The starting design is a 76-residue minibinder of four helices, set against a DUF6378 domain-containing protein from Humphriesvirinae.

Target sequence: MNILQSPIDNAPAILQEASRCIAARAHERDKESERSMSRCVAAFNAMYDLNLTEEQGWMFMVFLKAARASGGAFKLDDYVDGSAYFALAGEAAIPHPQMKLSLSTSELVKKHMEHFGIPASKEQI

Starting binder: SEERRRRGREFVRALNEAYAALRSGDLRLLHEASTNFARAFGRLFFTPEEAEELVESLLAGEDFADAMRRIARERQ

Predicted structure:
């Protein structure tokens, strides 16, 4: 485990932690997580007659973290999570779909969608 | 409905403005655009007053999904 992990107090350390979060979830929940973001975006598109891409779904999460980070008390996780979401957005944006899946896939998608509590049901309200 | 489609278009505009703000490198602009984005998102589900409550909760440091669930529960 990471019991000897240095304090996260610089940009490389933040990026390393974001990478670790993505990698730690890679091993078993990848396929479910990937399909979860795609399903969430598809549900929003159908509900609101939109054409959002999976990249835009991840950027949605980036912008929420940016808004929260600017307004509230300091929380390091906002920047760790924002970095992870932005990396996932970049992965989704790669022009060739097969290249999109060539590395670790979107391992944290399912966890983060459930974290918002929105994508699970289209008729929640 | 036409109102739902209008709110969807406003949401996409807010998303695109947040993208532009991010590319600008101007942190004040990014904060403003991201806050407007959160407001536009809240207006997809809630009244304008509830959407403002959602934004205020986000800026006060409450988890966005928790705030969404709480406000949804309050309106029943």
């Amino acid at each position: 485990m990471n019991i000897l992990q240095s304090p996260i107090d610089n940009a490389p350390a933040i990026l390393q932690e974001a990478s670790r979060c993505i990698a730690a979830r890679a091993h078993e929940r990848d396929k479910e997580s990937e399909r979860s973001m795609s399903r969430c975006v598809a549900a929003f598109n159908a509900m609101y007659d939109l054409n959002l891409t999976e990249e835009q779904g991840w950027m949605f999460m980036v912008f929420l973290k940016a808004a929260r980070a600017s307004g509230g008390a300091f929380k390091l996780d906002d920047y760790v999570d924002g970095s992870a979401y932005f990396a996932l957005a970049g992965e989704a944006a790669i022009p060739h779909p097969q290249m999109k899946l060539s590395l670790s896939t979107s391992e944290l998608v399912k966890k983060h969608m459930e974290h918002f509590g929105i994508p699970a049901s289209k008729e929640q309200i | 409905s036409e109102e739902r489609r209008r709110r969807g278009r406003e949401f996409v505009r807010a998303l695109n403005e947040a993208y532009a703000a991010l590319r600008s490198g101007d942190l004040r602009l990014l904060h403003e655009a991201s806050t407007n984005f959160a407001r536009a998102f809240g207006r997809l589900f809630f009244t304008p007053e509830e959407a403002e409550e959602l934004v205020e909760s986000l800026l006060a440091g409450e988890d966005f999904a928790d705030a969404m669930r709480r406000i949804a529960r309050e309106r029943q």

Every structure and outcome here is a computed view of the interface, not a laboratory measurement.

The binder's first two helices cover a largely hydrophobic, helical surface. Binder residues L15, A18, Y19, L22, L30, S34 and F37 gather around target F63, while binder F11, F37 and F41 meet target F60. At one edge, binder R4 and L44 lie against target Y48. At the other, binder L58 and L59 in helix 3 reach target R68, G71 and G72. Each step makes substitutions in the parent, meaning the best binder so far.

## Step 1: A38K and L44I

Q: Would the A38K, L44I variant be predicted to bind better or worse than the parent?

A: Worse, so the parent stays. In helix 2, binder A38 grazes target L64, while binder L44 rests on target Y48 and makes a backbone hydrogen bond to it. The variant cannot be placed reliably. A charge beside a hydrophobic residue or a beta-branched side chain in a helix could be responsible, but the two effects cannot be separated.

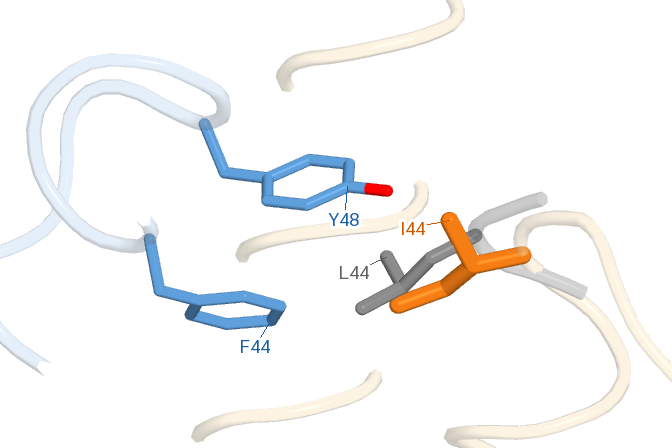
L44I, with the old side chain in gray, the new one in orange, and target F44 and Y48 in blue. Dashes in these pictures mark polar contacts in a single prediction; the description keeps to bonds found in a majority of the models.

## Step 2: Y19R

Q: Is Y19R a predicted improvement over the parent?

A: No, it is a step backward. Binder Y19, in helix 1, hydrogen-bonds to target E55 and lies against target Q56, M59 and F63. Arginine could in principle pair with the glutamate, but no dependable pose emerges. This parent may rely on the ring's broad packing surface.

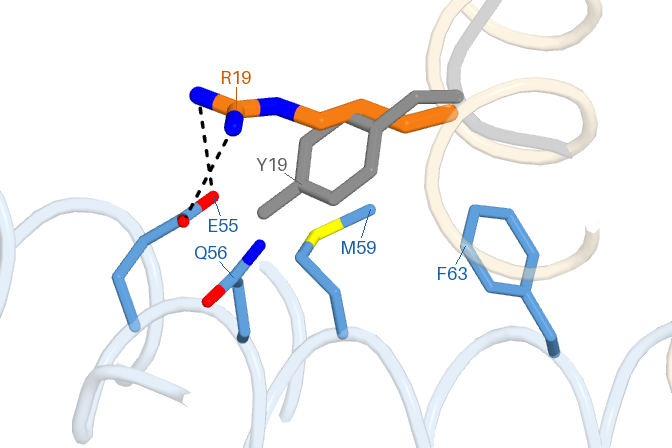
Y19R beside target E55, Q56, M59 and F63.

## Step 3: A38M

Q: What happens to predicted binding with A38M?

A: It is roughly unchanged, and alanine stays. Methionine reaches target L64 and A67, where alanine hardly makes contact. Binder H31 gains a hydrogen bond to target S70 and binder L59 meets target A67, but binder L58 leaves target R68. The gains and the loss may offset each other.

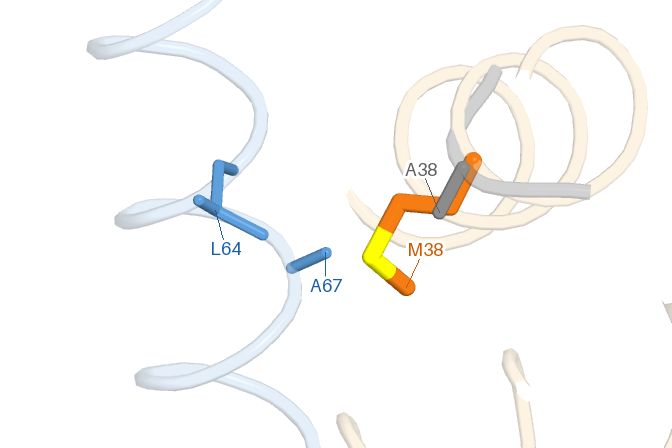
A38M beside target L64 and A67.

## Step 4: L30A

Q: Is L30A expected to bind better or worse than the parent?

A: Worse, so leucine remains. From helix 2, binder L30 covers target F63 and A66. With alanine, the binder's placement becomes uncertain, plausibly because a methyl group is too short to cover this hydrophobic patch.

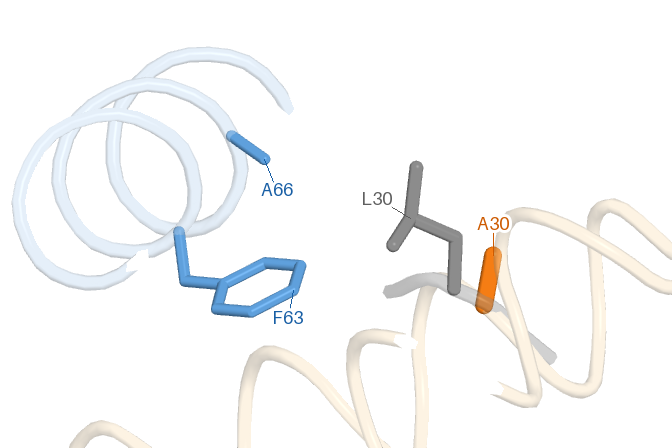
L30A beside target F63 and A66.

## Step 5: L58Y

Q: Does L58Y improve on the parent's predicted binding?

A: Yes, by a large margin, and it becomes the parent. Binder L58 only leans on target R68. Tyrosine keeps that contact, adds packing against target L64, and hydrogen-bonds to that leucine's backbone. A backbone hydrogen bond to target R68 also appears. A broad ring with a polar tip seems well suited to a site offering both nonpolar surface and an accessible backbone.

Elsewhere, binder H31 gains a hydrogen bond to target S70 and contact with target G71, and binder L59 meets target A67, while binder F11 loses target F60.

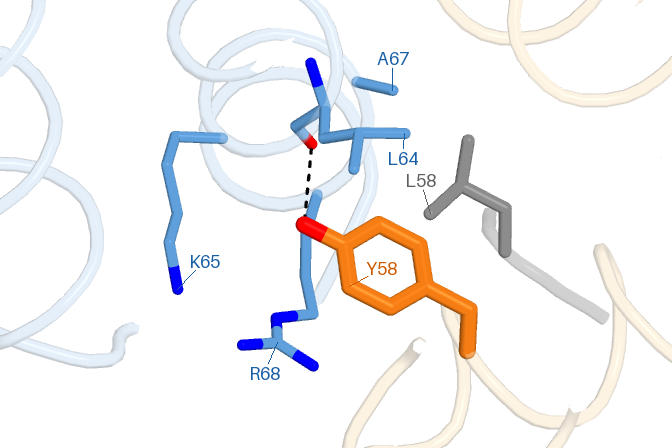
L58Y beside target L64, K65, A67 and R68.

## Step 6: Y19R

Q: With binder Y58 in place, what does Y19R do to predicted binding?

A: It weakens it, and the parent stands. Binder R19 forms a salt bridge with target E55 and still touches target F63, but gives up tyrosine's contact with target M59. Binder F11 regains target F60. The charge pair apparently does not make up for the ring in this parent.

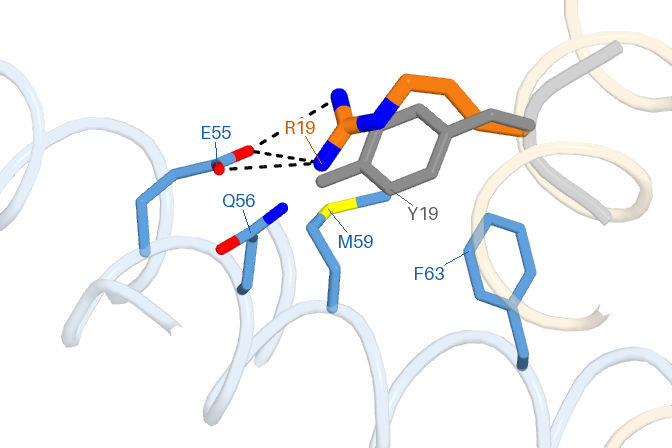
Y19R with target E55, Q56, M59 and F63.

## Step 7: R4A and Y58K

Q: Would R4A with Y58K be expected to bind better or worse than the parent?

A: Far worse, and neither is kept. In the parent, binder R4 in helix 1 hydrogen-bonds to the backbone of target M47 and lies along target Y48, while binder Y58 holds target L64 and R68. The variant has no trustworthy pose. Losing the tyrosine probably matters, given step 5, but both edges of the interface change together, so each substitution's share is unknown.

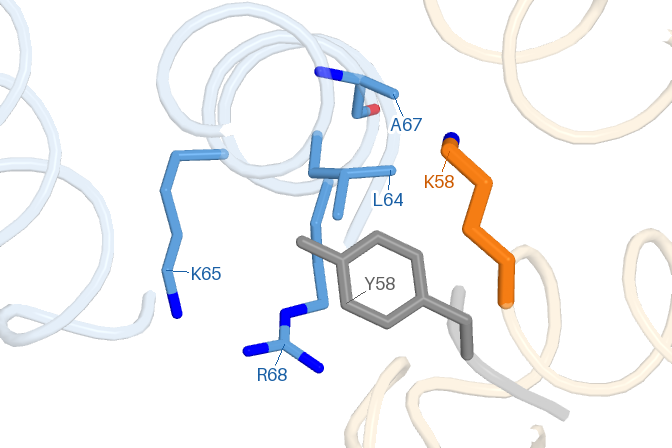
Y58K, laid onto the parent's pose, with target L64, K65, A67 and R68.

## Step 8: F37N

Q: Is F37N an improvement in predicted binding?

A: Yes, and it is carried forward. Binder F37, in helix 2, touches target F60 and F63, whereas asparagine touches only the former. However, binder F11 and L15 now both reach target F60. Binder R4 also gains packing on target M47, while binder F45 loses it on target Y48. One reading is that the ring crowds an already aromatic region, and a smaller side chain lets helix 1 settle closer.

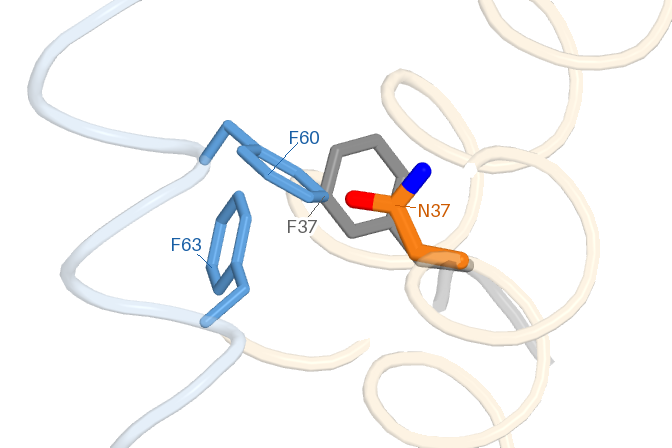
F37N beside target F60 and F63.

## Step 9: R5F and H31G

Q: What happens to modelled binding with R5F and H31G together?

A: It improves, and both enter the parent. In helix 1, binder R5 touches only target D49, while phenylalanine also reaches the ring of target Y48. In helix 2, glycine gives up binder H31's hydrogen bonds to target S70 and the backbone of target A67, leaving only glancing contact. Binder L27, S34 and L59 also lose contacts in that region. The added aromatic packing may outweigh these losses, but this step cannot credit either substitution alone.

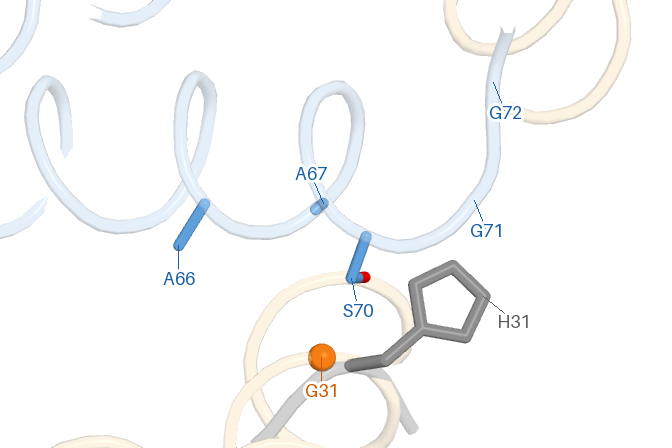
H31G beside target A66, A67, S70, G71 and G72.

## Step 10: Y19R

Q: In this parent, would Y19R be predicted to bind better or worse?

A: Neither; it is about the same, and tyrosine stays. Arginine trades a hydrogen bond to target E55 for a salt bridge, keeping target F63 but losing target Q56 and M59. The contrast with steps 2 and 6 suggests that the intervening substitutions make the interface less dependent on this ring.

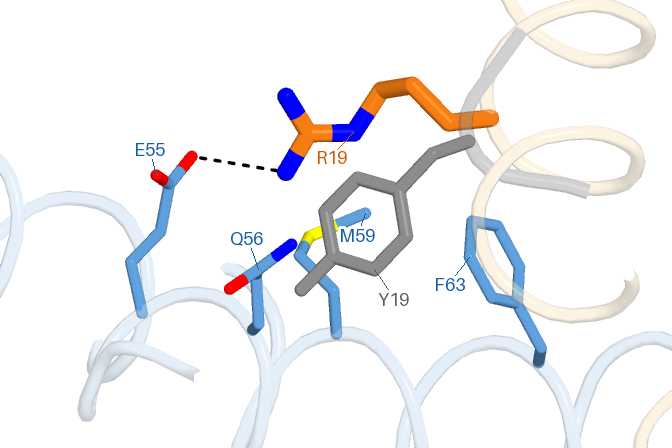
Y19R near target E55, Q56, M59 and F63.

## Step 11: V12L

Q: Is V12L a predicted improvement over the parent?

A: No, it is on par and is not adopted. Either side chain at this helix 1 position rests against L50 in a target loop. Valine seems to supply enough hydrophobic contact, and the extra carbon finds no new partner.

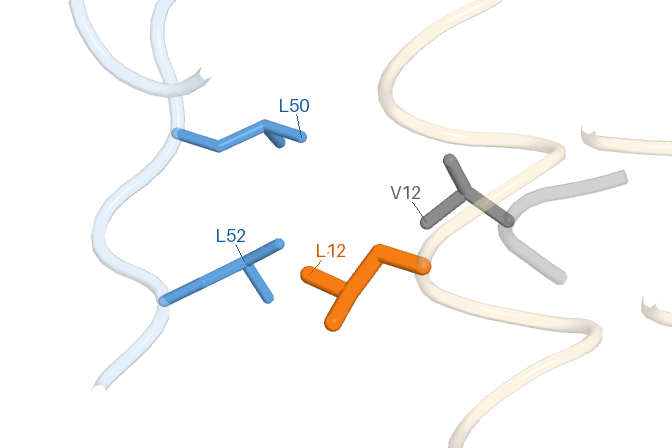
V12L beside target L50 and L52.

## Step 12: Y19R and G31H

Q: What happens to predicted binding if Y19R is paired with G31H?

A: Very little, so the parent stays. Binder R19 again pairs with target E55. Histidine restores the hydrogen bonds to target S70 and the backbone of target A67, and the contacts of binder L27, S34 and L59 return, although binder L30 loses target F63. Since Y19R alone is also neutral in this parent, histidine's extra bonds appear to bring little net benefit over glycine.

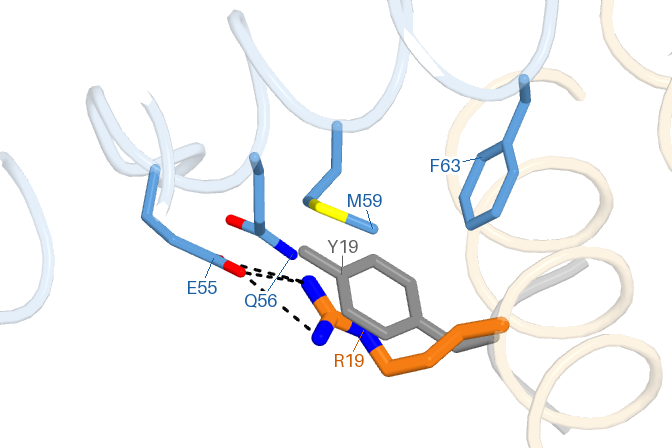
Y19R alongside target E55, Q56, M59 and F63.

## Step 13: N37Y

Q: Is N37Y expected to bind better or worse than the parent?

A: Worse, so asparagine remains. Tyrosine touches target F63 as well as F60, as the original phenylalanine does. Binder L44 gains a backbone hydrogen bond to target Y48, and binder F64 meets target F60. Yet binder L15 leaves target F60, and binder Y19 loses its hydrogen bond to target E55. Together with step 8, this suggests that a ring here keeps helix 1 from seating well.

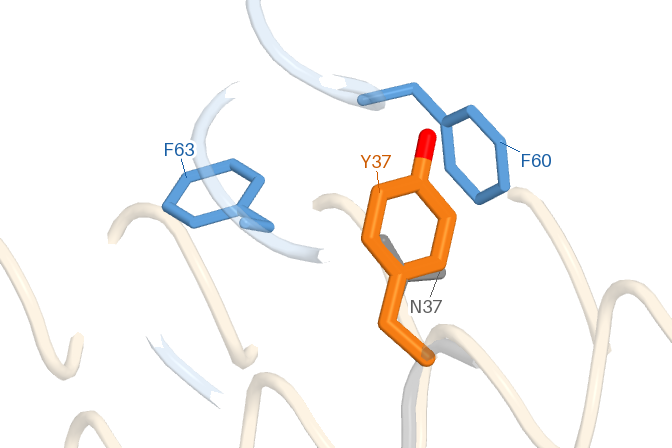
N37Y beside target F60 and F63.

## Step 14: F45M

Q: Does F45M improve on the parent's modelled binding?

A: No, the two are level, and phenylalanine stays. Both side chains merely brush target Y48 from helix 2, so exchanging one hydrophobic group for another probably changes little at the interface.

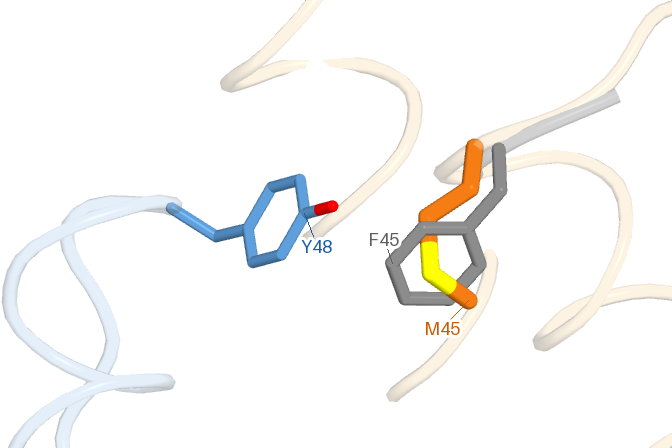
F45M beside target Y48.

## Step 15: L44A

Q: What does L44A do to predicted binding?

A: It leaves it roughly unchanged, and leucine is retained. Binder L44 contacts target F44 and Y48. Alanine keeps only the latter and adds a backbone hydrogen bond to it. Meanwhile, binder F45 takes up target F44 and binder F64 reaches target F60, so other residues may compensate for the lost bulk.

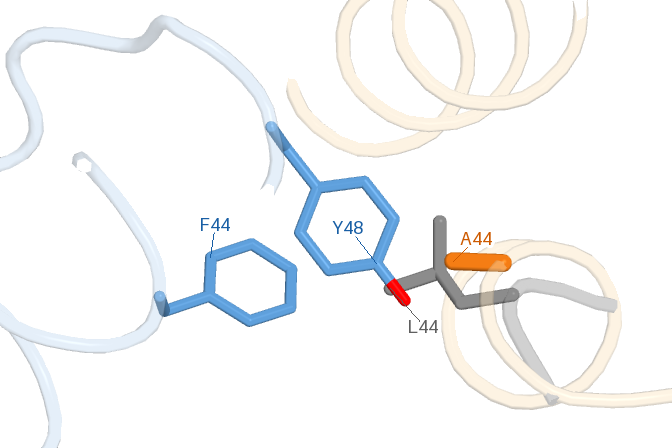
L44A beside target F44 and Y48.

## Step 16: R4Y

Q: Would R4Y be predicted to bind better or worse than the parent?

A: Neither, so arginine stays. Tyrosine preserves the hydrogen bond to the backbone of target M47 and the contact with target Y48, adding some packing on that methionine. A long side chain that can donate a hydrogen bond seems sufficient, with or without a charge.

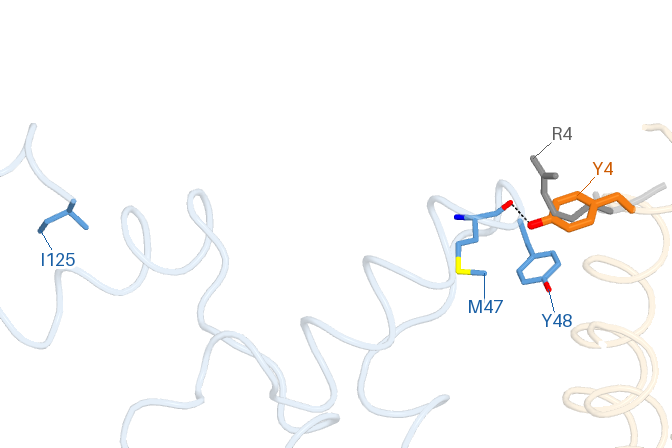
R4Y with target M47, Y48 and I125.

## Step 17: F5L

Q: Is F5L an improvement in predicted binding?

A: No, it is on par, and phenylalanine remains. Leucine still lies against target Y48 but no longer reaches target D49. Hydrophobic contact with the target's tyrosine may therefore matter more than having an aromatic ring here.

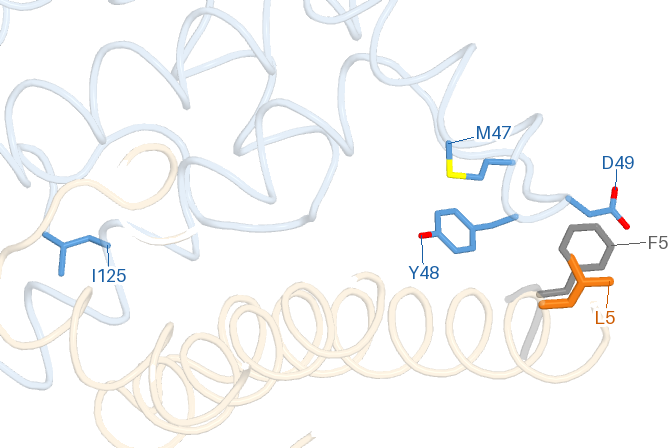
F5L with target M47, Y48, D49 and I125.

## Step 18: D63R

Q: What happens to computed binding with D63R?

A: It hardly changes, and aspartate is kept. Binder D63 sits in a loop at the fringe of target R68. Reversing the charge could cause repulsion, but neither side chain makes more than faint contact, which probably explains the tolerance.

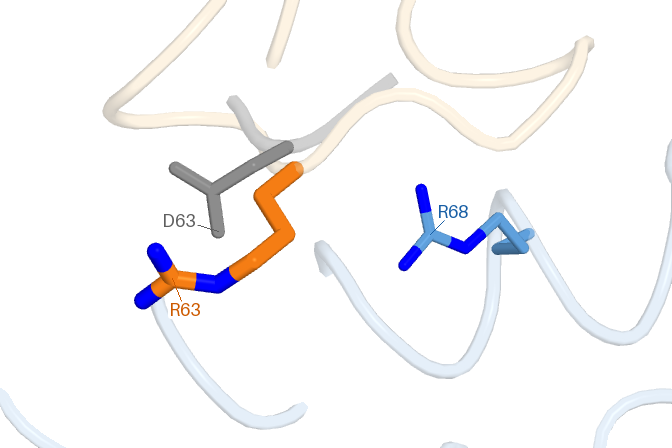
D63R beside target R68.

## The resulting design

The best design comes from step 9 and carries R5F, H31G, F37N and L58Y. It is predicted to bind far better than the start, with a confidently modelled interface.

Final binder: SEERFRRGREFVRALNEAYAALRSGDLRLLGEASTNNARAFGRLFFTPEEAEELVESYLAGEDFADAMRRIARERQ

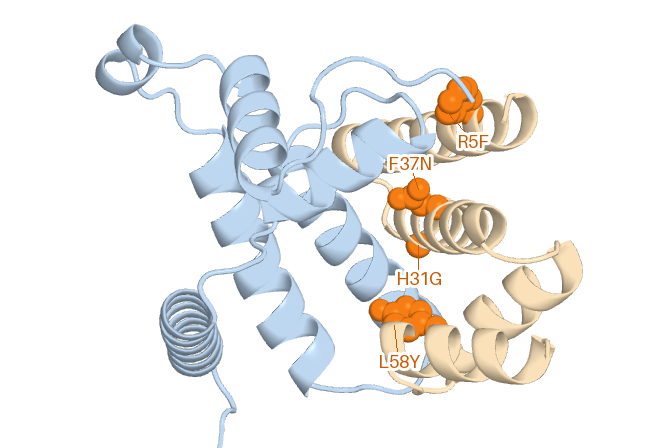
The whole final complex, with the target in pale blue, the binder in pale orange, and side chains that differ from the start as orange spheres.

The predictions favor hydrophobic cover over target F60 and F63, supplied by binder F11, L15, A18, L22, L30 and F41. Within that patch, binder position 37 does better with a small asparagine than with either ring tried. The largest gain comes from tyrosine at binder position 58, which combines packing and hydrogen bonding at target L64 and R68.

Near target Y48, the predictions suit a long hydrogen-bond donor at binder position 4 and a hydrophobic residue at position 5, although R5F is never tested alone. Tyrosine is the safer choice at binder position 19, where arginine at best matches it. Binder positions 12, 31, 45 and 63 tolerate the alternatives tried.

The changes to avoid, by these predictions, are trimming binder L30 to alanine, returning a ring to binder position 37, and the pairs A38K with L44I and R4A with Y58K.